The target is the bacterial tRNA threonylcarbamoyladenosine biosynthesis protein TsaE.

Target sequence: MSGLCFIGKDEADTARVAMAIAPWLRPGDAILLEGGLAVGKTHFVKALVKALGSDDLVTSPTFALAQFYRTAAGGFLHVDAYRLSGIAEYRDLGLEEYSETSIVAVEWGDKVAACFPGALSVSMDFAEPDGDARRITMASENPRWRAPLAHLEREMPGRVLAQGNRNATKNTNHEK

Starting minibinder sequence: MITEKQKERPRRTVEEVYKLYREHGGSDASLLEPLASFSRTVIKRYLIQLSLAIAMAGLDSPEVRRVREILEEAARR

Computed backbone of the complex, before any changes:
């Protein structure tokens, strides 16, 4: 289990996180985004797509369910699972055939997490009730993400709250 | 790399759009009834496949975009 938890102080920090990870992304990778309304999930995807060399307009595909962008790293499939009932409905959409040739980012991705074993989970929470800061928690069971997360940690000095420990749930009130 | 096989379903969906236009005289107003009969499952599949047709297969036409707009509005309801 690889994990990193840190504070992004504003939207520019959120974009900086995406820019730091983007060069590591390859077709077949999946990123699952979680967090409440307006926390910045679509902003994170926009930054990823731009960092991957695409000029496409990125908006939330809440009603269209999916959008596709061409990037320098290949296809990028942007999914919003908010209006999906779960795993069975996701599989019925016929998107799996594109996953092997695309990077996939799923907003509200917890609802369909079982479809993406080994994905990078990105959870975003407000760090302050009315501020711009976000608590960003990134984790995966797949060791594939170890090097990207180590690189990100070096790019965001002074923002890290939890080091690469084995317990991604340290925010659950036991060791802080 | 997007393969020719990956474009088959998007292409078939676009063919269905053009069949609707032929059957209903090619007007937006005459398309509303047949599209309103789509189930929510069919709407979701169409929306995805039309978006893929535009992005992957270059099948970006006023007819494809118009059907997608109508179905997007239906999905909001």
């Amino acid at each position: 289990m690889s994990g990193l938890c840190f504070i992004g102080k504003d939207e520019a920090d959120t974009a900086r996180v995406a820019m730091a990870i983007a060069p590591w992304l390859r077709p077949g990778d999946a990123i699952l985004l979680e967090g409440g309304l307006a926390v910045g999930k679509t902003h994170f995807v926009k930054a990823l797509v731009k960092a991957l060399g695409s000029d496409d307009l990125v908006t939330s595909p809440t009603f269209a369910l999916a959008q596709f962008y061409r990037t320098a790293a290949g296809g990028f499939l942007h999914v919003d699972a908010y209006r999906l009932s779960g795993i069975a409905e996701y599989r019925d959409l016929g998107l799996e055939e594109y996953s092997e040739t695309s990077i996939v980012a799923v907003e509200w991705g917890d609802k369909v997490a079982a479809c993406f074993p080994g994905a990078l989970s990105v959870s975003m929470d407000f760090a302050e009730p009315d501020g711009d800061a976000r608590r960003i928690t990134m984790a995966s069971e797949n060791p594939r993400w170890r090097a990207p997360l180590a690189h990100l940690e070096r790019e965001m000095p002074g923002r890290v709250l939890a080091q690469g420990n084995r317990n991604a749930t340290k925010n659950t009130n036991h060791e802080k | 790399m997007i393969t020719e096989k990956q474009k088959e379903r998007p292409r078939r969906t676009v063919e269905e759009v053009y069949k609707l236009y032929r059957e209903h005289g090619g007007s937006d107003a005459s398309l509303l009834e047949p599209l309103a009969s789509f189930s929510r499952t069919v709407i979701k599949r169409y929306l995805i496949q039309l978006s893929l047709a535009i992005a992957m297969a270059g099948l970006d036409s006023p007819e494809v975009r118009r059907v997608r707009e109508i179905l997007e509005e239906a999905a909001r309801r």

All structures and effects on binding are computational predictions, not measurements.

## Mutant 1: L52I/R76L

In the computational screen, L52I/R76L is predicted to weaken binding, so the starting design remains the template, the best design so far. In binder helix 3, L52 lies against target F68 and Y98, whereas isoleucine reaches only Y98. Binder I2 and M56 also lose contacts, while position 76 still meets target F63. Isoleucine's branching may fit poorly, but neither mutation is tested alone.

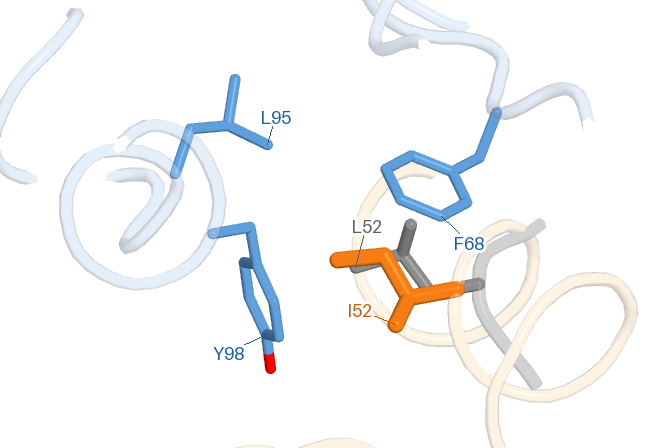
L52I beside target F68, L95 and Y98, with the old side chain gray, the new one orange and target residues blue. These views use one predicted model apiece and draw its polar contacts as dashes; some don't hold up in repeat predictions, and the text doesn't count them.

## Mutant 2: R76A

The takeaway for R76A is that predicted binding holds steady, and the template stays. Alanine in helix 4 touches target F63 as arginine does, suggesting that the long, charged side chain is dispensable.

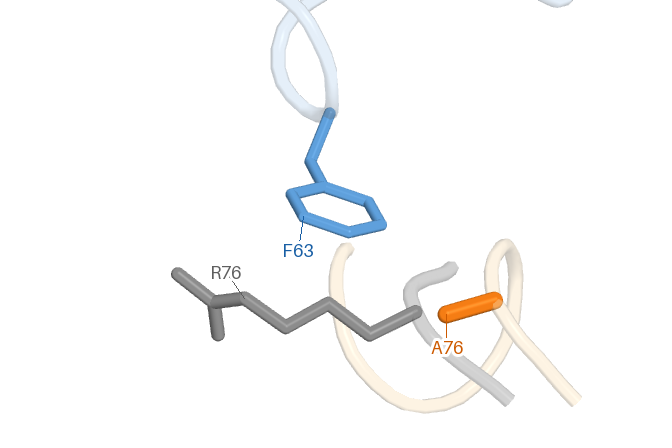
R76A beside target F63.

## Mutant 3: R45G

Relative to the template, R45G is predicted to disfavor complex formation. R45 only grazes target D92, and glycine makes no lasting contact. So small a loss explains little; glycine's flexibility may also destabilize helix 3.

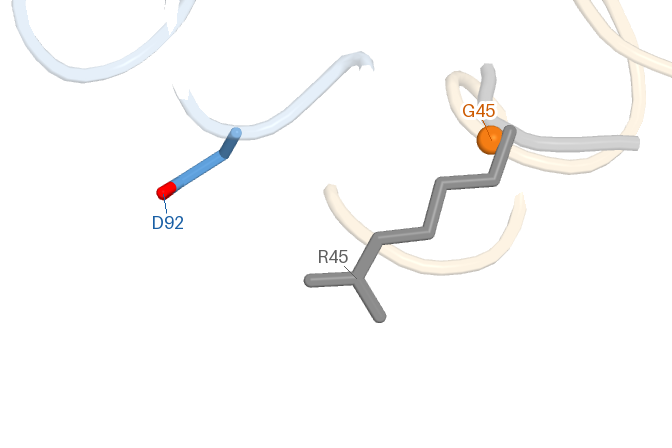
R45G beside target D92.

## Mutant 4: K5R/Q6K

After K5R/Q6K, the modelled interface is plausibly less stable. In helix 1, Q6 hydrogen-bonds to target T101, Y98 and the E97 backbone. Lysine keeps all but the T101 bond, while position 5 loses a glancing contact with target E97. Either loss could contribute.

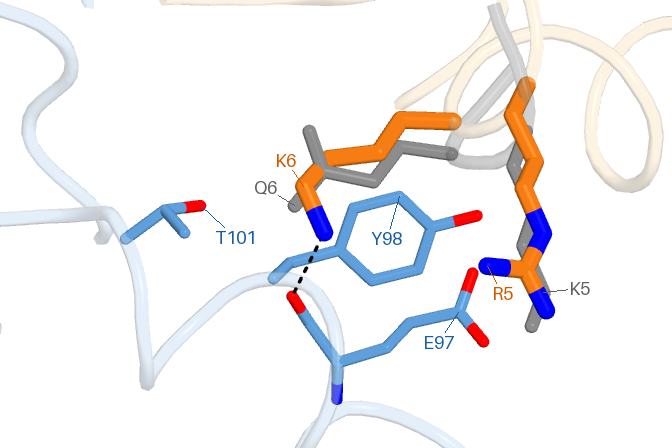
K5R/Q6K beside target E97, Y98 and T101.

## Mutant 5: K44L/R45K/I48P/A55I

With K44L/R45K/I48P/A55I, predicted binding is greatly diminished. In the template, K44 forms a salt bridge with target E89, and I48 nestles among target L65, L93 and L95. The mutant cannot be placed reliably, so its contacts are unknown. The lost charge and a helix-breaking proline are likely liabilities.

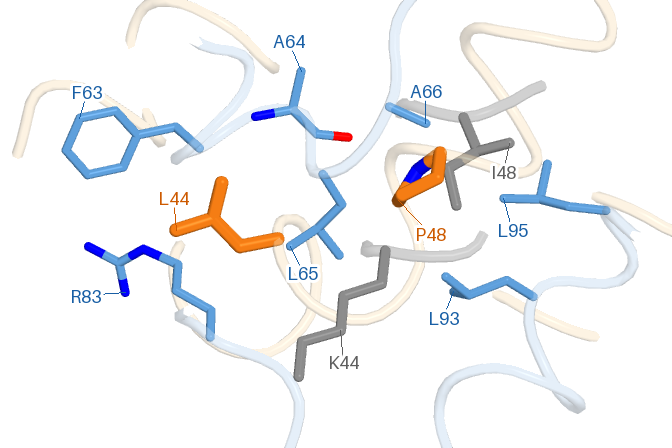
K44L and I48P with target residues including L65, R83, L93 and L95.

## Mutant 6: Q6I

In the screen, Q6I is predicted to weaken binding. Isoleucine still rests against target Y98, but the hydrogen bonds to target E97, Y98 and T101 disappear. Hydrophobic contact alone apparently cannot replace glutamine's polar amide.

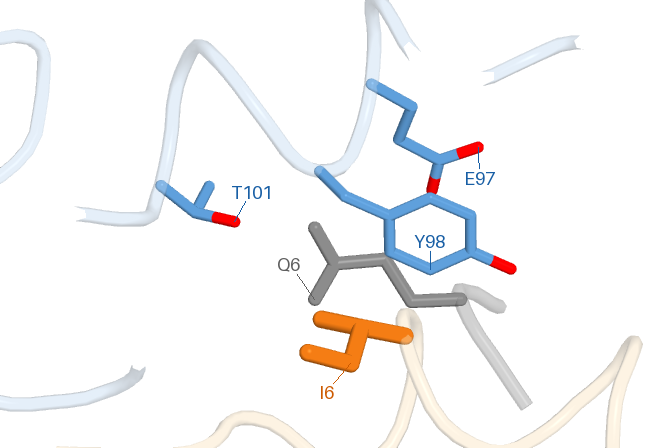
Q6I beside target E97, Y98 and T101.

## Mutant 7: L52F

The takeaway for L52F is that predicted binding improves, and this mutant becomes the template. Like leucine, phenylalanine contacts target F68 and Y98, and its ring may fill this aromatic patch more fully. Elsewhere contacts come and go: binder S51 gains a hydrogen bond to the target F68 backbone, while binder Q6 loses its bond to target Y98.

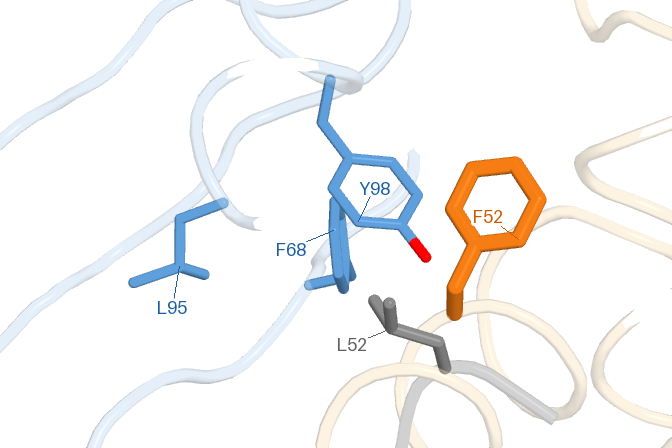
L52F beside target F68, L95 and Y98.

## Mutant 8: A75V

Relative to the template, A75V is expected to leave complex formation unaffected, and it is not kept. Alanine sits against target F63, whereas valine only brushes it, so the added bulk seems to go unused.

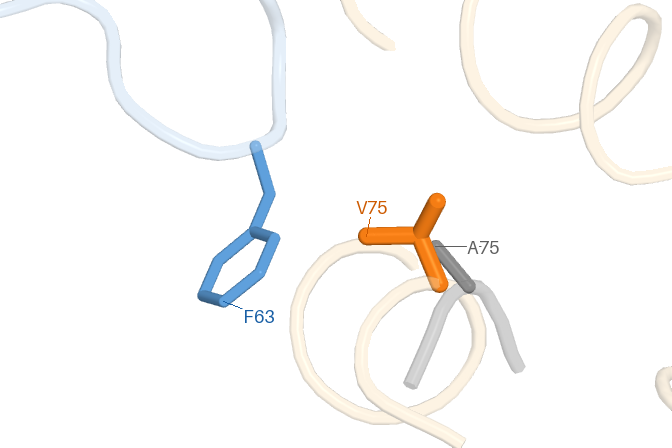
A75V beside target F63.

## Mutant 9: F52P

After F52P, the modelled interface is plausibly far less stable. Proline still touches target F68 and Y98, but binder K44, R45 and M56 all lose contacts. Proline lacks the backbone NH needed for helical hydrogen bonding and probably distorts helix 3.

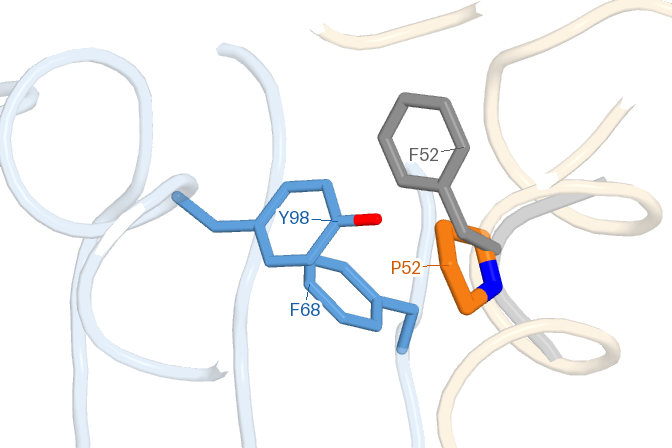
F52P beside target F68 and Y98.

## Mutant 10: Q6K/R9Y/F52Y/R76L

With Q6K/R9Y/F52Y/R76L, computed binding is diminished. Position 9 loses its salt bridge to target E97. K6 forms one instead, but gives up glutamine's contacts with target Y98 and the E97 backbone. Y52 retains its aromatic partners and L76 meets target F63, so the helix 1 mutations are plausible, though unproven, causes.

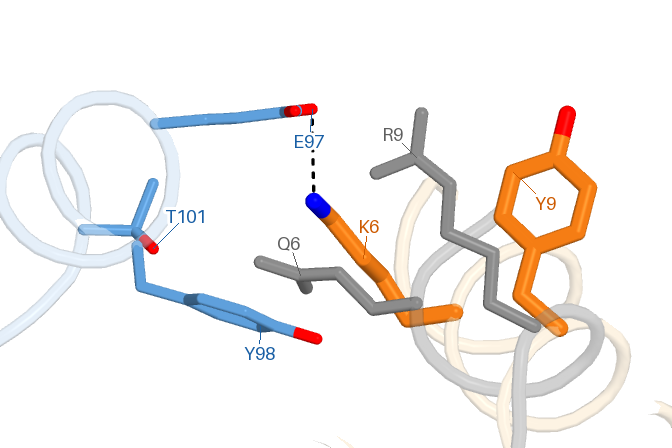
Q6K and R9Y beside target E97, Y98 and T101.

## Mutant 11: L47T/F52L/M56I/E72M

In the screen, L47T/F52L/M56I/E72M is predicted to strengthen binding, giving a new template. Previously unengaged positions join the interface: T47 meets target A64, and M72 meets target F63 and A64, a nonpolar surface that should suit methionine better than glutamate. The restored L52 and the new I56 each contact target F68 and Y98, and binder T41 gains a hydrogen bond to target E89. Broader packing may explain the gain, but no single mutation can be credited.

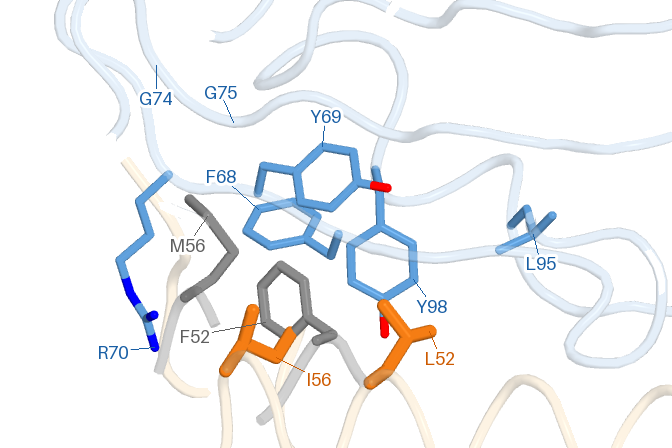
F52L and M56I with target residues including F68, R70 and Y98.

## Mutant 12: T41L

The takeaway for T41L is that predicted binding deteriorates. Lacking threonine's hydroxyl, leucine loses the hydrogen bond to target E89 and lies against target D92 instead. Binder R45, I48 and Q49 also lose contacts. This acidic patch appears to prefer a small polar partner.

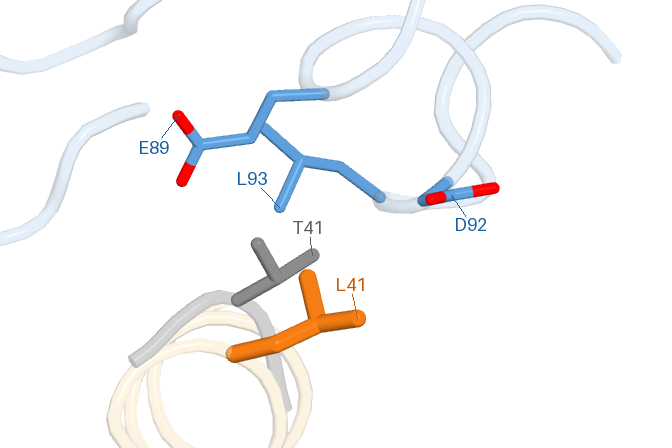
T41L beside target E89, D92 and L93.

## Mutant 13: R40Q/K44F/R45S/R76I

Relative to the template, R40Q/K44F/R45S/R76I is predicted to disfavor complex formation strongly. F44 contacts target L65, L84 and E89 but loses lysine's salt bridge to E89 and hydrogen bond to the target R83 backbone. S45 loses arginine's bond to the target D92 backbone, while I76 keeps target F63. R40Q removes a like charge near target R83, but any relief seems outweighed by the lost polar contacts.

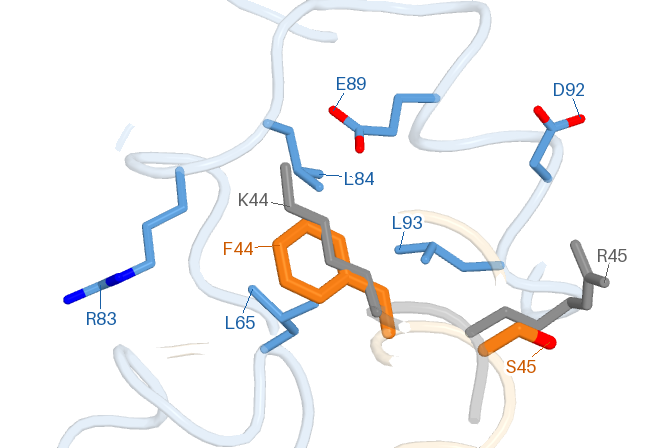
K44F and R45S with target residues including R83, E89 and D92.

## Mutant 14: A75V/R76A

After A75V/R76A, the modelled interface is plausibly more stable, and both mutations enter the template. Where A75 has no lasting contact, valine reaches target F63 and L65, and its backbone hydrogen-bonds to target R83. A76 retains target F63, though binder R9 loses its salt bridge. Each mutation alone is neutral on an earlier template, so the gain may depend on their pairing, on intervening changes such as E72M, or on both.

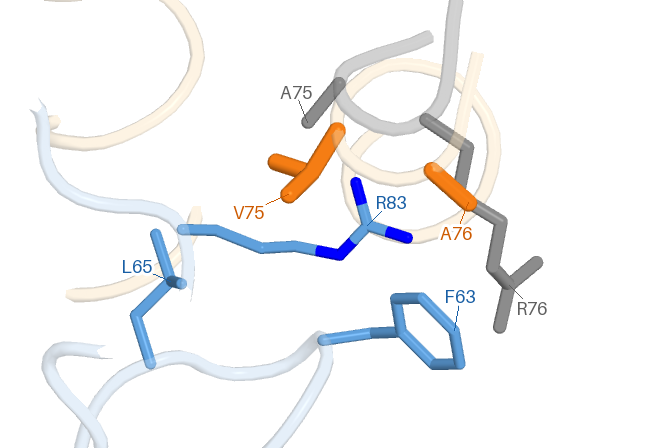
A75V/R76A beside target F63, L65 and R83.

## Mutant 15: I2P/A55G

With I2P/A55G, expected binding is diminished. P2, in a loop, preserves the contact with target F68. A55 rests on that ring and bonds through its backbone to target R70, whereas glycine only skims both. Binder L52 also loses target F68. Glycine may loosen helix 3, although its effect is not isolated.

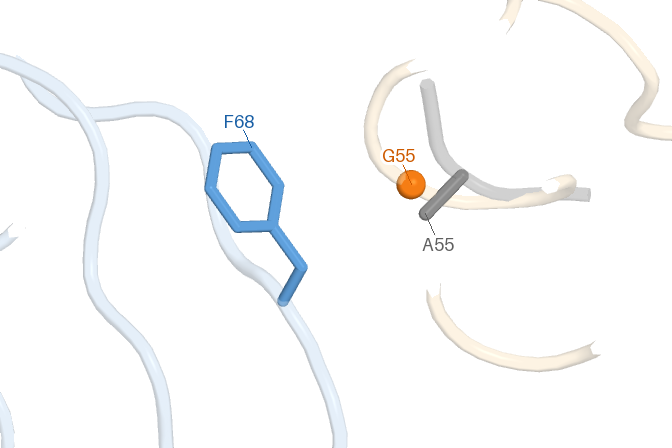
A55G beside target F68.

## Mutant 16: I48L/Q49P/I56Y/V75K

In the screen, I48L/Q49P/I56Y/V75K is predicted to weaken binding greatly. The binder shifts: L48 loses target L65, P49 loses glutamine's hydrogen bond to the target L93 backbone, Y56 loses target Y98, and K75 disengages. A proline within helix 3 and a charge at a hydrophobic site are both likely contributors.

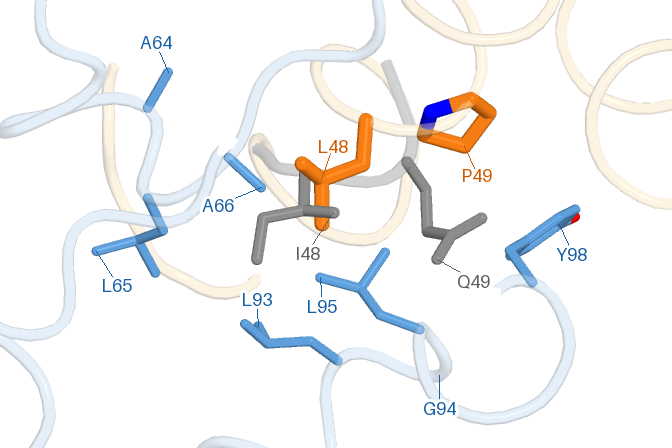
I48L and Q49P with target residues including L65, A66, L93 and L95.

## What the predictions favor

The best design is mutant 14, which carries L47T/M56I/E72M/A75V/R76A. Its interface is confidently modelled, and it is predicted to bind far better than the starting design.

Final sequence: MITEKQKERPRRTVEEVYKLYREHGGSDASLLEPLASFSRTVIKRYTIQLSLAIAIAGLDSPEVRRVREILMEAVAR

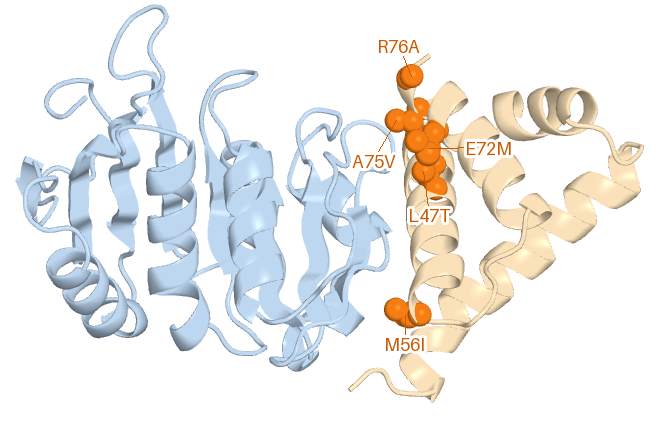
The final complex, with the target pale blue, the binder pale orange and side chains that differ from the start as orange spheres.

The predictions favor a hydrophobic face on an intact helix 3: I48 among target L65, L93 and L95, and L52, A55 and I56 over the target's F68 and Y98 patch. Phenylalanine also suits position 52. Binder T47 and the nonpolar M72, V75 and A76 extend the packing across the target loop from F63 to L65.

Around this core, the predictions favor polar side chains: threonine at 41 and lysine at 44 for target E89, arginine at 45 and glutamine at 49 for the target backbone at D92 and L93, and glutamine at 6 for target E97, Y98 and T101. They argue against hydrophobic replacements at 6, 41 or 44, a charge at 75, and proline or glycine in helix 3, although the evidence at 44, 49 and for the charge at 75 comes only from combined mutations.